The target is a helicase-associated domain-containing protein from Bacillota: MSYNRAKPSNEPQSAEKLTAELQKCVELQEVMKGVNAHWRKTGACMGAPGITEAQAAKLDEKIRTTSRSWERQPFSSYDLTNNNSQIKRLEQKLSEASRGFAGWEFAGGHAEVNTEMNRLQLFFDERPNEQQRAVLKAGGFKWAPSQDAWQRQLTDNAIYSAGRIDFIKPSDGKTVREHQPNVPARDGGAR

The starting design is a 91-residue minibinder: SLAADDEGDDPGGETPEEEAARLKIVIANIIAEIIDLTAILIKAIRQGDTNSTRLIAGHLRKRLRQARRRLKLLIRKRAEAKEEVAELKAQ

This is the structural model for those sequences.
């Protein structure tokens, strides 16, 4: 149900948080349309899909006390338009959060950009050996058993560190940097 | 998610059976995400929102690919565990 509340205020917002907010807004749009449709049919919000009886009672009271019944549906066109604008804004932010980073295939696995978690994730077809695990740890990657992945926060430094690990270099002969759509500044200074 | 709480011990000590059990949980969680993303995708399509549709479809494709890869790995690890049992019975 709820996302965790301990999320750091790491700027910009994580792709995981943005994805959750987008999901809520999309679901809200469907609920608002369904309640309006139910109200047009029955004259009341009570019994409408997607809301509680308490919510329906509040909406019905609002309609009774603040407007003539011929004036307004439960969710105005402003409500619908405003939420749709929020959906578009969240989509743009999610696109920006994932832009500039891309995964790659390597011998024995692949690297994936996980925008929901804001992580660079490494997936192996065979468990890395002890020496390889030490190299991954030195590169800042941590084992995430629930993901079946070695992962680290998605930053320019994560991409740079991955590029220095020989057993995950791209199998197509390109460098990790060459796989990135917006190549980070290369004056020797990935952070 | 609980990324801060998702750090575990080094995987070097897992048996094939232990790895298979963990992979089943990983796959179940990915499938739950796929179901959620599919519902959101359908709503974005109904609304005619091409940007949302493209982004959500991209996320869904990544989840489907990951589920397939983890399932293939699970099948291999179960086969490895089965072979270990057979070798022990044969001495």
């Amino acid at each position: 149900m709820s996302y965790n509340r301990a999320k750091p205020s790491n700027e910009p917002q994580s792709a995981e948080k943005l994805t959750a907010e987008l999901q809520k807004c999309v679901e809200l749009q469907e609920v608002m349309k369904g309640v309006n449709a139910h109200w047009r049919k029955t004259g009341a919000c009570m019994g409408a899909p997607g809301i509680t009886e308490a919510q329906a009672a509040k909406l019905d009271e609002k309609i009774r006390t603040t407007s003539r019944s011929w004036e307004r549906q439960p969710f105005s066109s402003y409500d619908l338009t405003n939420n749709n604008s929020q959906i578009k804004r969240l989509e743009q932010k999610l696109s920006e959060a994932s832009r500039g980073f891309a995964g790659w295939e390597f011998a024995g696995g692949h690297a994936e950009v996980n925008t929901e978690m804001n992580r660079l994730q490494l997936f192996f077809d065979e468990r890395p050996n002890e020496q390889q695990r030490a190299v991954l740890k030195a590169g800042g990657f941590k084992w995430a058993p629930s993901q079946d992945a070695w992962q680290r926060q998605l930053t320019d430094n994560a991409i740079y560190s991955a590029g220095r690990i020989d057993f995950i270099k791209p199998s197509d002969g390109k460098t990790v940097r060459e796989h990135q759509p917006n190549v980070p500044a290369r004056d020797g200074g990935a952070r | 998610s609980l990324a801060a709480d998702d750090e575990g011990d080094d995987p070097g000590g897992e048996t094939p059976e232990e790895e298979a059990a963990r992979l089943k949980i990983v796959i179940a969680n990915i499938i739950a995400e796929i179901i959620d993303l599919t519902a959101i995708l359908i709503k974005a399509i109904r609304q005619g929102d091409t940007n949302s549709t493209r982004l959500i479809a991209g996320h869904l494709r990544k989840r489907l690919r990951q589920a397939r890869r983890r399932l293939k790995l699970l099948i291999r690890k179960r086969a490895e565990a089965k072979e270990e049992v057979a070798e022990l019975k044969a001495q």

The binder is a leading loop followed by two helices. The loop runs along the target's Lys142 to Ser146, near Arg127 and Arg133. The first helix passes the target's Asp148, while the second crosses strands bearing Glu105, His110, Glu112 and Phe123 and reaches the helix bearing Glu91. Nothing here has been made or tested; structures and binding effects alike are predictions.

Assuming the binder acquires Leu2 to Ile, Lys62 to Arg and Arg76 to Leu, the predicted complex is far less stable than the starting one. In the second helix, Arg62 gains salt bridges to the target's Glu112 and Glu116, while Leu76 removes a positive charge near its Asp125. Loop position 2 stays unengaged. These contacts hardly explain so large a loss.

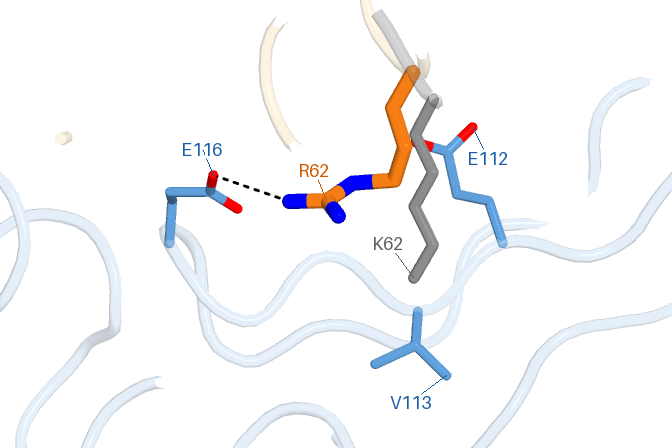
Lys62 to Arg beside the target's Glu112, Val113 and Glu116, with the old side chain gray, the new one orange and target residues blue. Here and below, any dashes link polar atoms that lie close in one sampled model; the description keeps to bonds found in a majority of the models.

According to the structural model, Glu33 to Asp, Lys43 to Arg and Gln66 to Asn decrease binding. Asn66, one carbon shorter, loses the hydrogen bonds to the target's His110 and Glu112, plausibly for lack of reach. In the first helix, Arg43 leaves the target's Val26 and Glu30, and Asp33 escapes a like-charge approach to its Glu116.

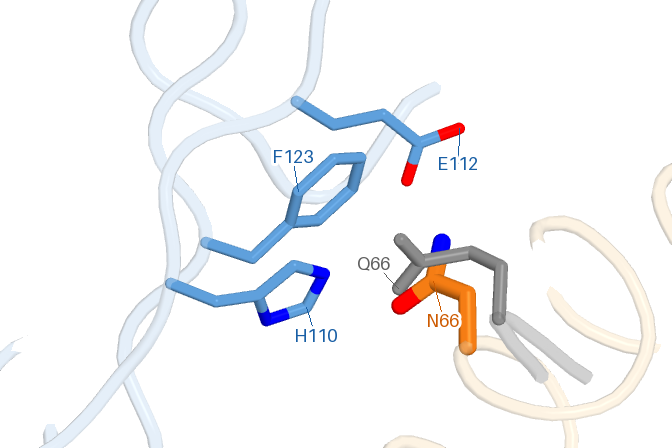
Gln66 to Asn with the target's His110, Glu112 and Phe123.

The way I read the model, Gln47 to Val, Leu55 to Tyr and Gln66 to Ser are a loss for binding. Position 47 remains peripheral, and Tyr55 trades the target's Ser95 for Leu94. Little Ser66 keeps none of glutamine's contacts, making it my main suspect.

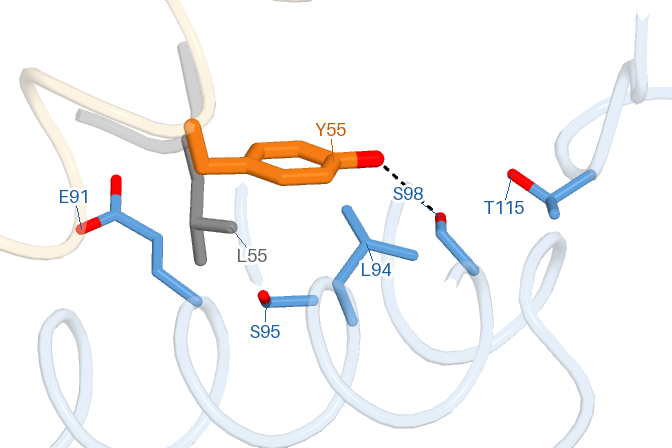
Leu55 to Tyr near the target's Glu91, Leu94 and Ser95.

Should the binder carry Asp10 to Trp, Gly12 to Ala and Gln66 to Tyr, its predicted affinity falls sharply, and the model cannot place it reliably. Tryptophan cannot replace the loop's salt bridges to the target's Arg133 and Lys137, alanine restricts the backbone, and tyrosine is much bulkier than Gln66. Any could contribute.

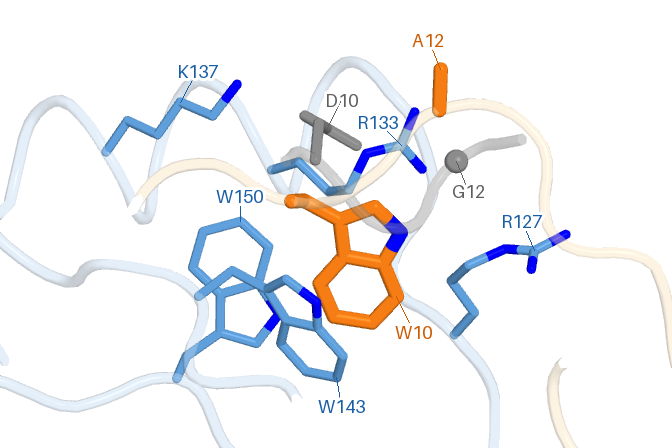
Asp10 to Trp and Gly12 to Ala, laid onto the earlier pose, near the target's Arg127, Arg133 and Lys137.

For Gly8 to Thr with Asn51 to Lys, the computed result is tighter binding. Thr8 keeps the backbone hydrogen bond to the target's Trp143 and adds side-chain packing against it; position 51 makes no lasting contact either way. The pose shifts, with the binder's Glu7 gaining the target's Arg119 and Gln151 as its Asp10 releases Arg133. I suspect the loop is better seated. This becomes the working design.

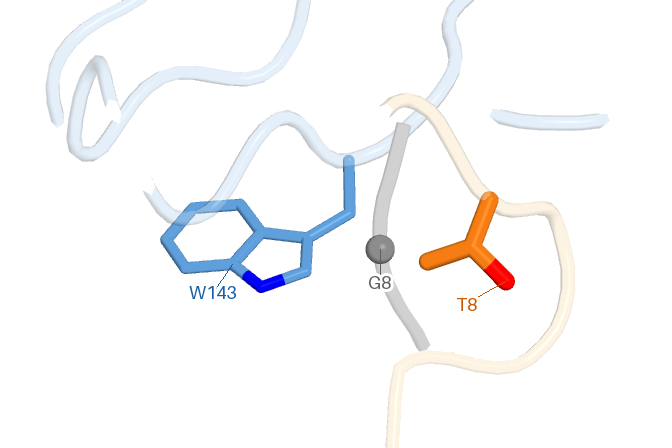
Gly8 to Thr at the target's Trp143, with the old binder laid onto the new pose.

With Val26 to Ser and Arg54 to Trp, the complex is expected to be much less stable, and no dependable pose emerges. The binder's Val26 rests against the target's Ser146 to Asp148, which a smaller, polar serine would probably cover poorly. Arg54 has no regular partner, but tryptophan there could still do harm.

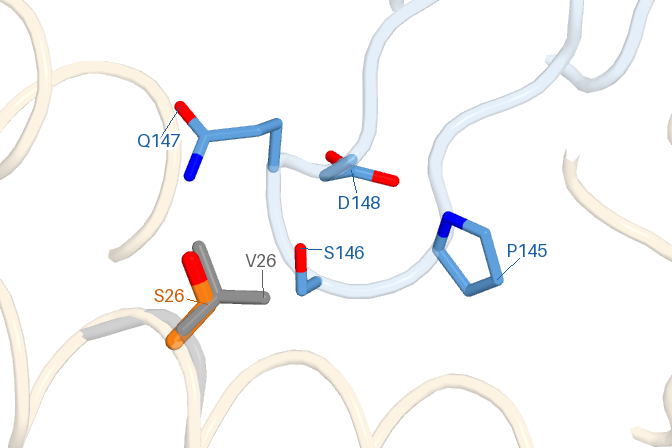
Val26 to Ser, laid onto the earlier pose, beside the target's Pro145 to Asp148.

In the model, Asp6 to Glu, Arg54 to Ser, Leu55 to Arg and Arg61 to Lys reduce binding. The pose shifts, Glu6 loses aspartate's hydrogen bonds to the target's Ser146, and Arg55 gives up leucine's hydrophobic contact with its Leu94. Positions 54 and 61 stay off the interface. Blame cannot be assigned to one mutation.

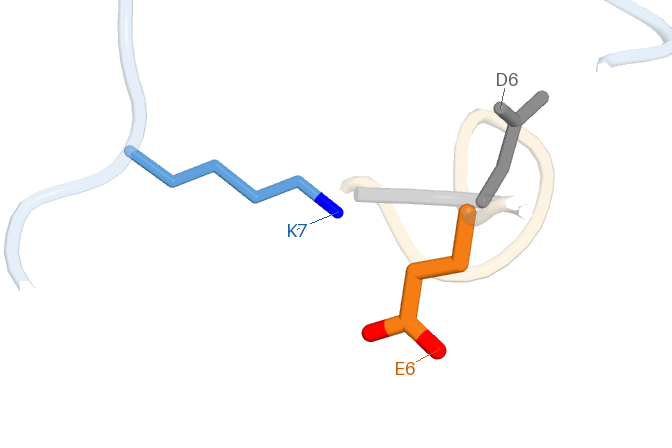
Asp6 to Glu near the target's Lys7, with the old binder laid onto the new pose.

I read Arg63 to Tyr, Arg69 to Thr and Arg70 to Tyr as a large predicted loss, with the binder's placement left uncertain. In the working design these second-helix arginines pair with the target's Glu112, Glu105 and Asp148, respectively. Neutralizing them together probably spoils the charge match to this acidic surface.

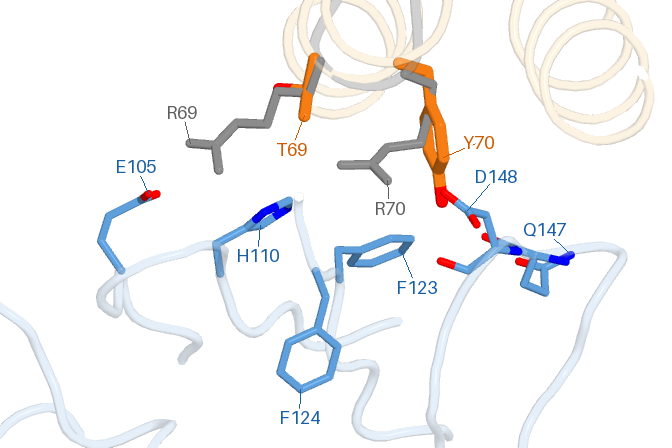
Arg70 to Tyr and Arg69 to Thr, laid onto the earlier pose, near the target's Glu105, His110, Phe123 and Asp148.

If the binder takes Arg22 to Gly and Glu80 to Asp, its expected affinity drops steeply, again without a trustworthy pose. Arg22 lies against the target's Trp143 and Pro145, hydrogen-bonds to the Pro145 backbone and pairs with Asp148. Glycine offers none of this and favors helices poorly, so it seems likelier to matter than the conservative change near the target's Glu126.

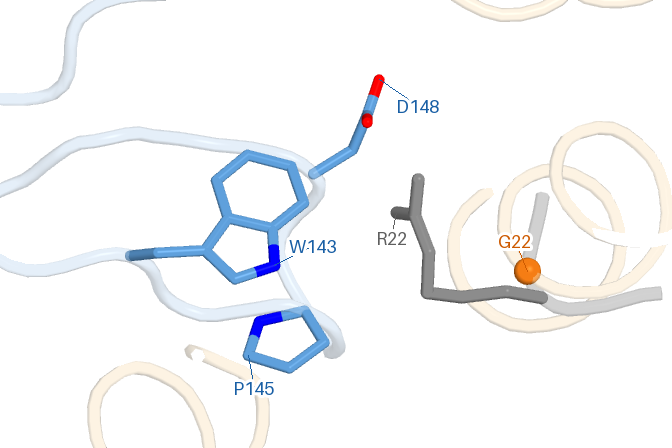
Arg22 to Gly, laid onto the earlier pose, with the target's Trp143, Pro145 and Asp148.

Ala44 to Val, Leu55 to Lys and Leu74 to Met are computed to tighten binding. Met74 reaches the target's Phe123 and Asp148, which leucine does not; a long, flexible thioether plausibly suits the aromatic ring. Val44 grazes the target's Thr19, and Lys55 relinquishes its Leu94. The pose shifts too, bringing the binder's Ile56 onto the target's Leu22, so credit is uncertain. All three mutations enter the working design.

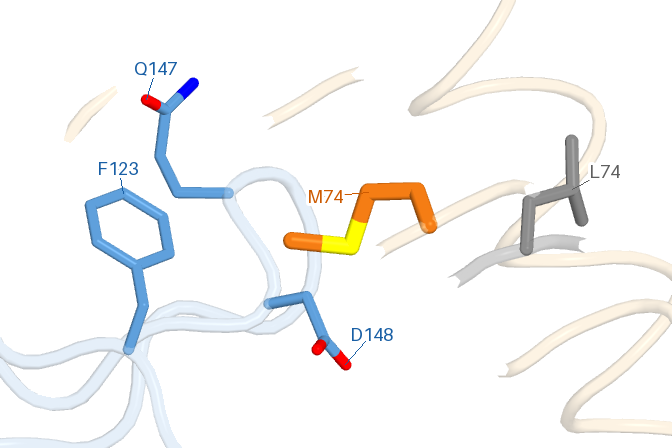
Leu74 to Met with the target's Phe123, Gln147 and Asp148, the old binder laid onto the new pose.

Assuming Ile40 to Val, Lys43 to Pro, Gln66 to Phe and Arg70 to Leu, the modelled complex is less stable. Phe66 and Leu70 both touch the target's Phe123, but the salt bridge from position 70 to its Glu112 disappears. Val40 and Pro43 lose packing against the target's Glu16 and Gln23, respectively, and proline may also distort the first helix.

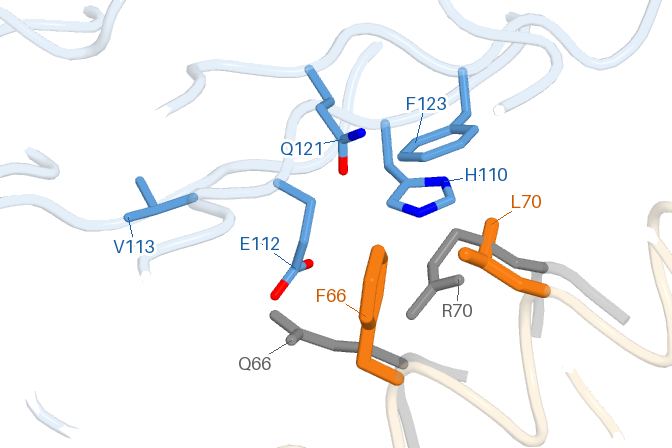
Gln66 to Phe and Arg70 to Leu near the target's His110, Glu112 and Phe123.

According to the model, Val26 to Ile and Arg70 to Val greatly decrease binding. The binder adopts a different pose, with Ile26 off the target's Ser146 and Val70 away from its Glu112 and Phe123. Valine lacks arginine's reach and charge, though the extra carbon at 26 may matter too.

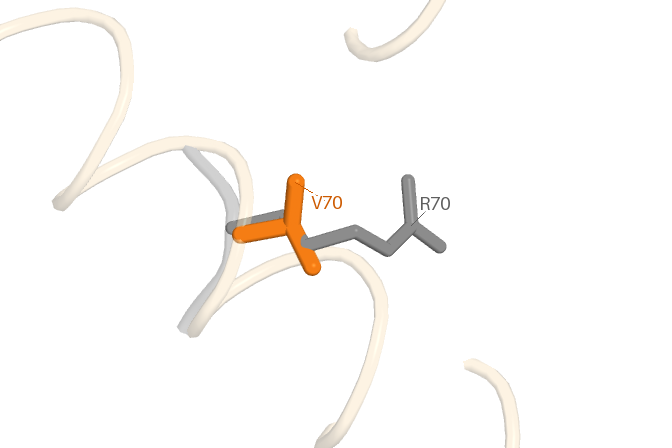
Arg70 to Val, with the old binder laid onto the new pose and no target residue close enough to draw.

As I see the prediction, Gly13 to Asn, Ile40 to Phe, Lys55 to Leu and His59 to Tyr are a gain for binding. Where histidine only grazes the target, Tyr59 lies along its Ala15, Glu16 and Thr19 and hydrogen-bonds to Glu16 and Thr115. Phe40 covers the target's Thr19 and Gln23, the restored Leu55 meets its Glu91 and Leu94, and Asn13 brushes its Arg127. Broader packing against the target's helices is the likely benefit. This is now the working design.

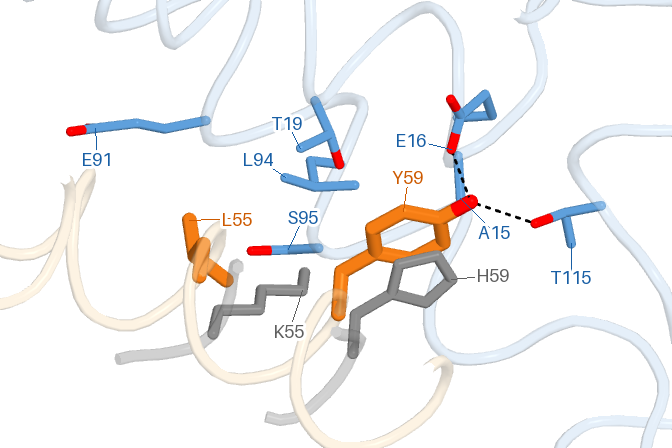
His59 to Tyr and Lys55 to Leu among the target's Ala15, Glu16, Thr19, Glu91, Leu94 and Thr115.

Should the binder carry Asp6 to Glu and Val85 to Ala, its predicted affinity holds roughly steady. Position 85 is away from the interface. Glu6 again loses the hydrogen bonds to the target's Ser146, so these appear dispensable here. The working design stands.

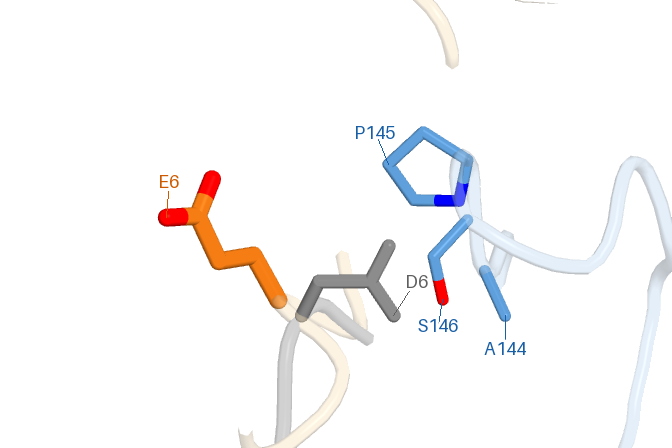
Asp6 to Glu beside the target's Ala144, Pro145 and Ser146.

Computed binding for Asp6 to Glu, Asp36 to Asn, Lys51 to Asn and Tyr59 to Val is essentially unaltered. This time Glu6 keeps aspartate's contacts, while position 36 remains unengaged. Val59 forfeits tyrosine's hydrogen bonds but touches the target's Ala15 and Leu94, and Asn51 hydrogen-bonds to its Glu91. These may offset each other; tyrosine is evidently not essential. Nothing is carried forward.

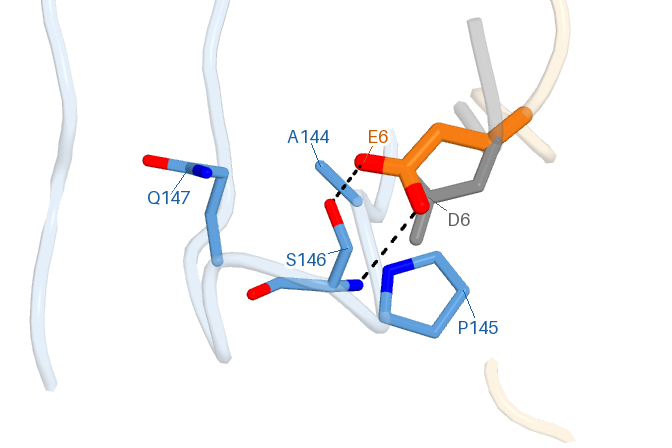
Asp6 to Glu with the target's Ala144 to Gln147.

Given Leu23 to Tyr and Lys77 to Tyr, the predicted complex is far less stable. Tyr23, in the first helix, gains hydrogen bonds to the target's Arg127 and Asp148. Tyr77, in the second, keeps a hydrogen bond to the target's Phe124 backbone but loses lysine's salt bridge to Asp148, and the binder's Met74 leaves the target's Phe123. Lost charge and crowding may outweigh the new contacts.

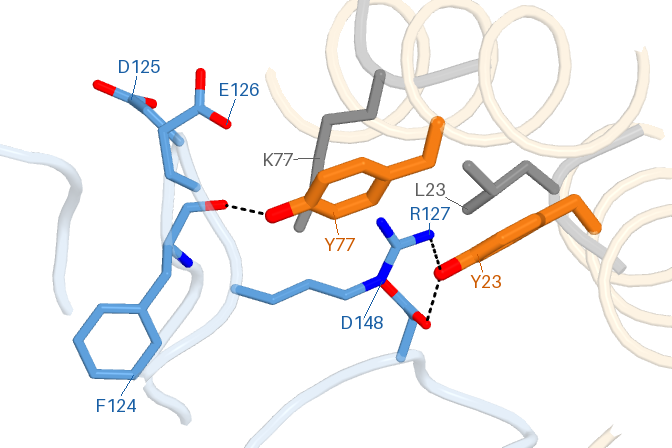
Lys77 to Tyr and Leu23 to Tyr near the target's Phe124, Asp125, Arg127 and Asp148.

The structural model has Gln66 to His, Arg69 to Leu and Lys77 to Pro decreasing binding greatly. His66 loses a hydrogen bond to the target's Val113 backbone, Leu69 the salt bridge to its Glu105, and Pro77 both Phe124 and Asp148. Proline may also bend the second helix, and the binder's Arg70 and Tyr59 lose polar contacts as well.

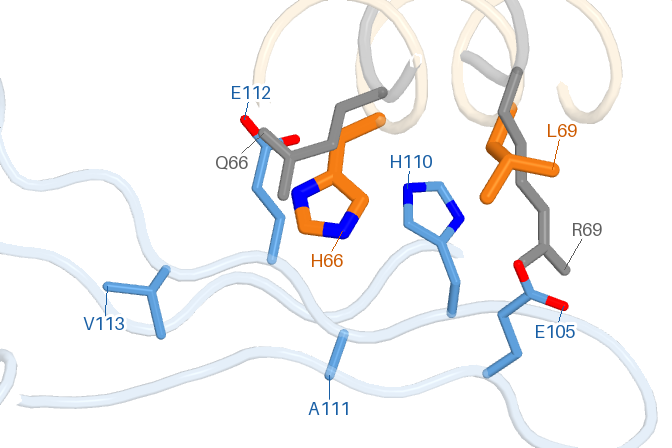
Gln66 to His and Arg69 to Leu near the target's Glu105, His110, Glu112 and Val113.

The best design carries Thr8, Asn13, Phe40, Val44, Lys51, Tyr59 and Met74, with Leu55 restored. It has a confidently modelled interface and is predicted to bind far better than the start: SLAADDETDDPGNETPEEEAARLKIVIANIIAEIIDLTAFLIKVIRQGDTKSTRLIAGYLRKRLRQARRRLKLMIRKRAEAKEEVAELKAQ

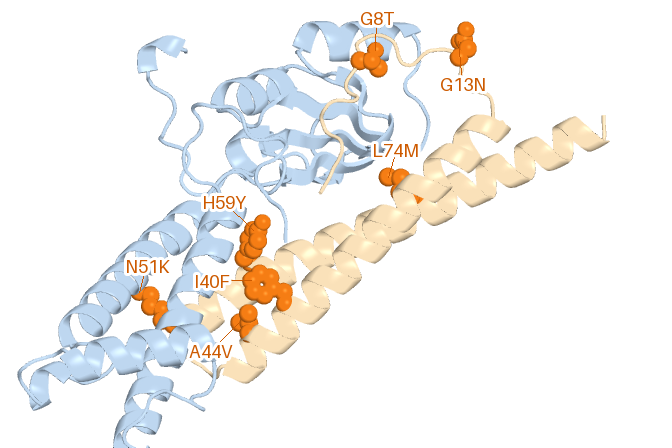
The final complex, target pale blue and binder pale orange, with side chains that differ from the start as orange spheres.

The predictions favor long, positive side chains facing this target's acidic residues: the binder's Arg22 and Lys77 at Asp148, Arg69 at Glu105, Arg70 at Glu112, and Arg63 at Glu16 and Glu116. Glutamine suits binder position 66, where every replacement appears in a losing variant, though never alone. In the loop, they favor a backbone hydrogen bond to the target's Trp143, with Thr8 lying against it; position 6 tolerates either acid.

They also favor hydrophobic cover, with the binder's Met74 at the target's Phe123, and Phe40, Leu55, Ile56 and Tyr59 against the target's helices, although 55 and 59 allow alternatives. Val26 and Leu23 in the binder seem best left alone. What they disfavor, judging always from combined mutations, is neutralizing those basic residues, putting proline or glycine into the helices, and crowding aromatic rings around the target's Asp148.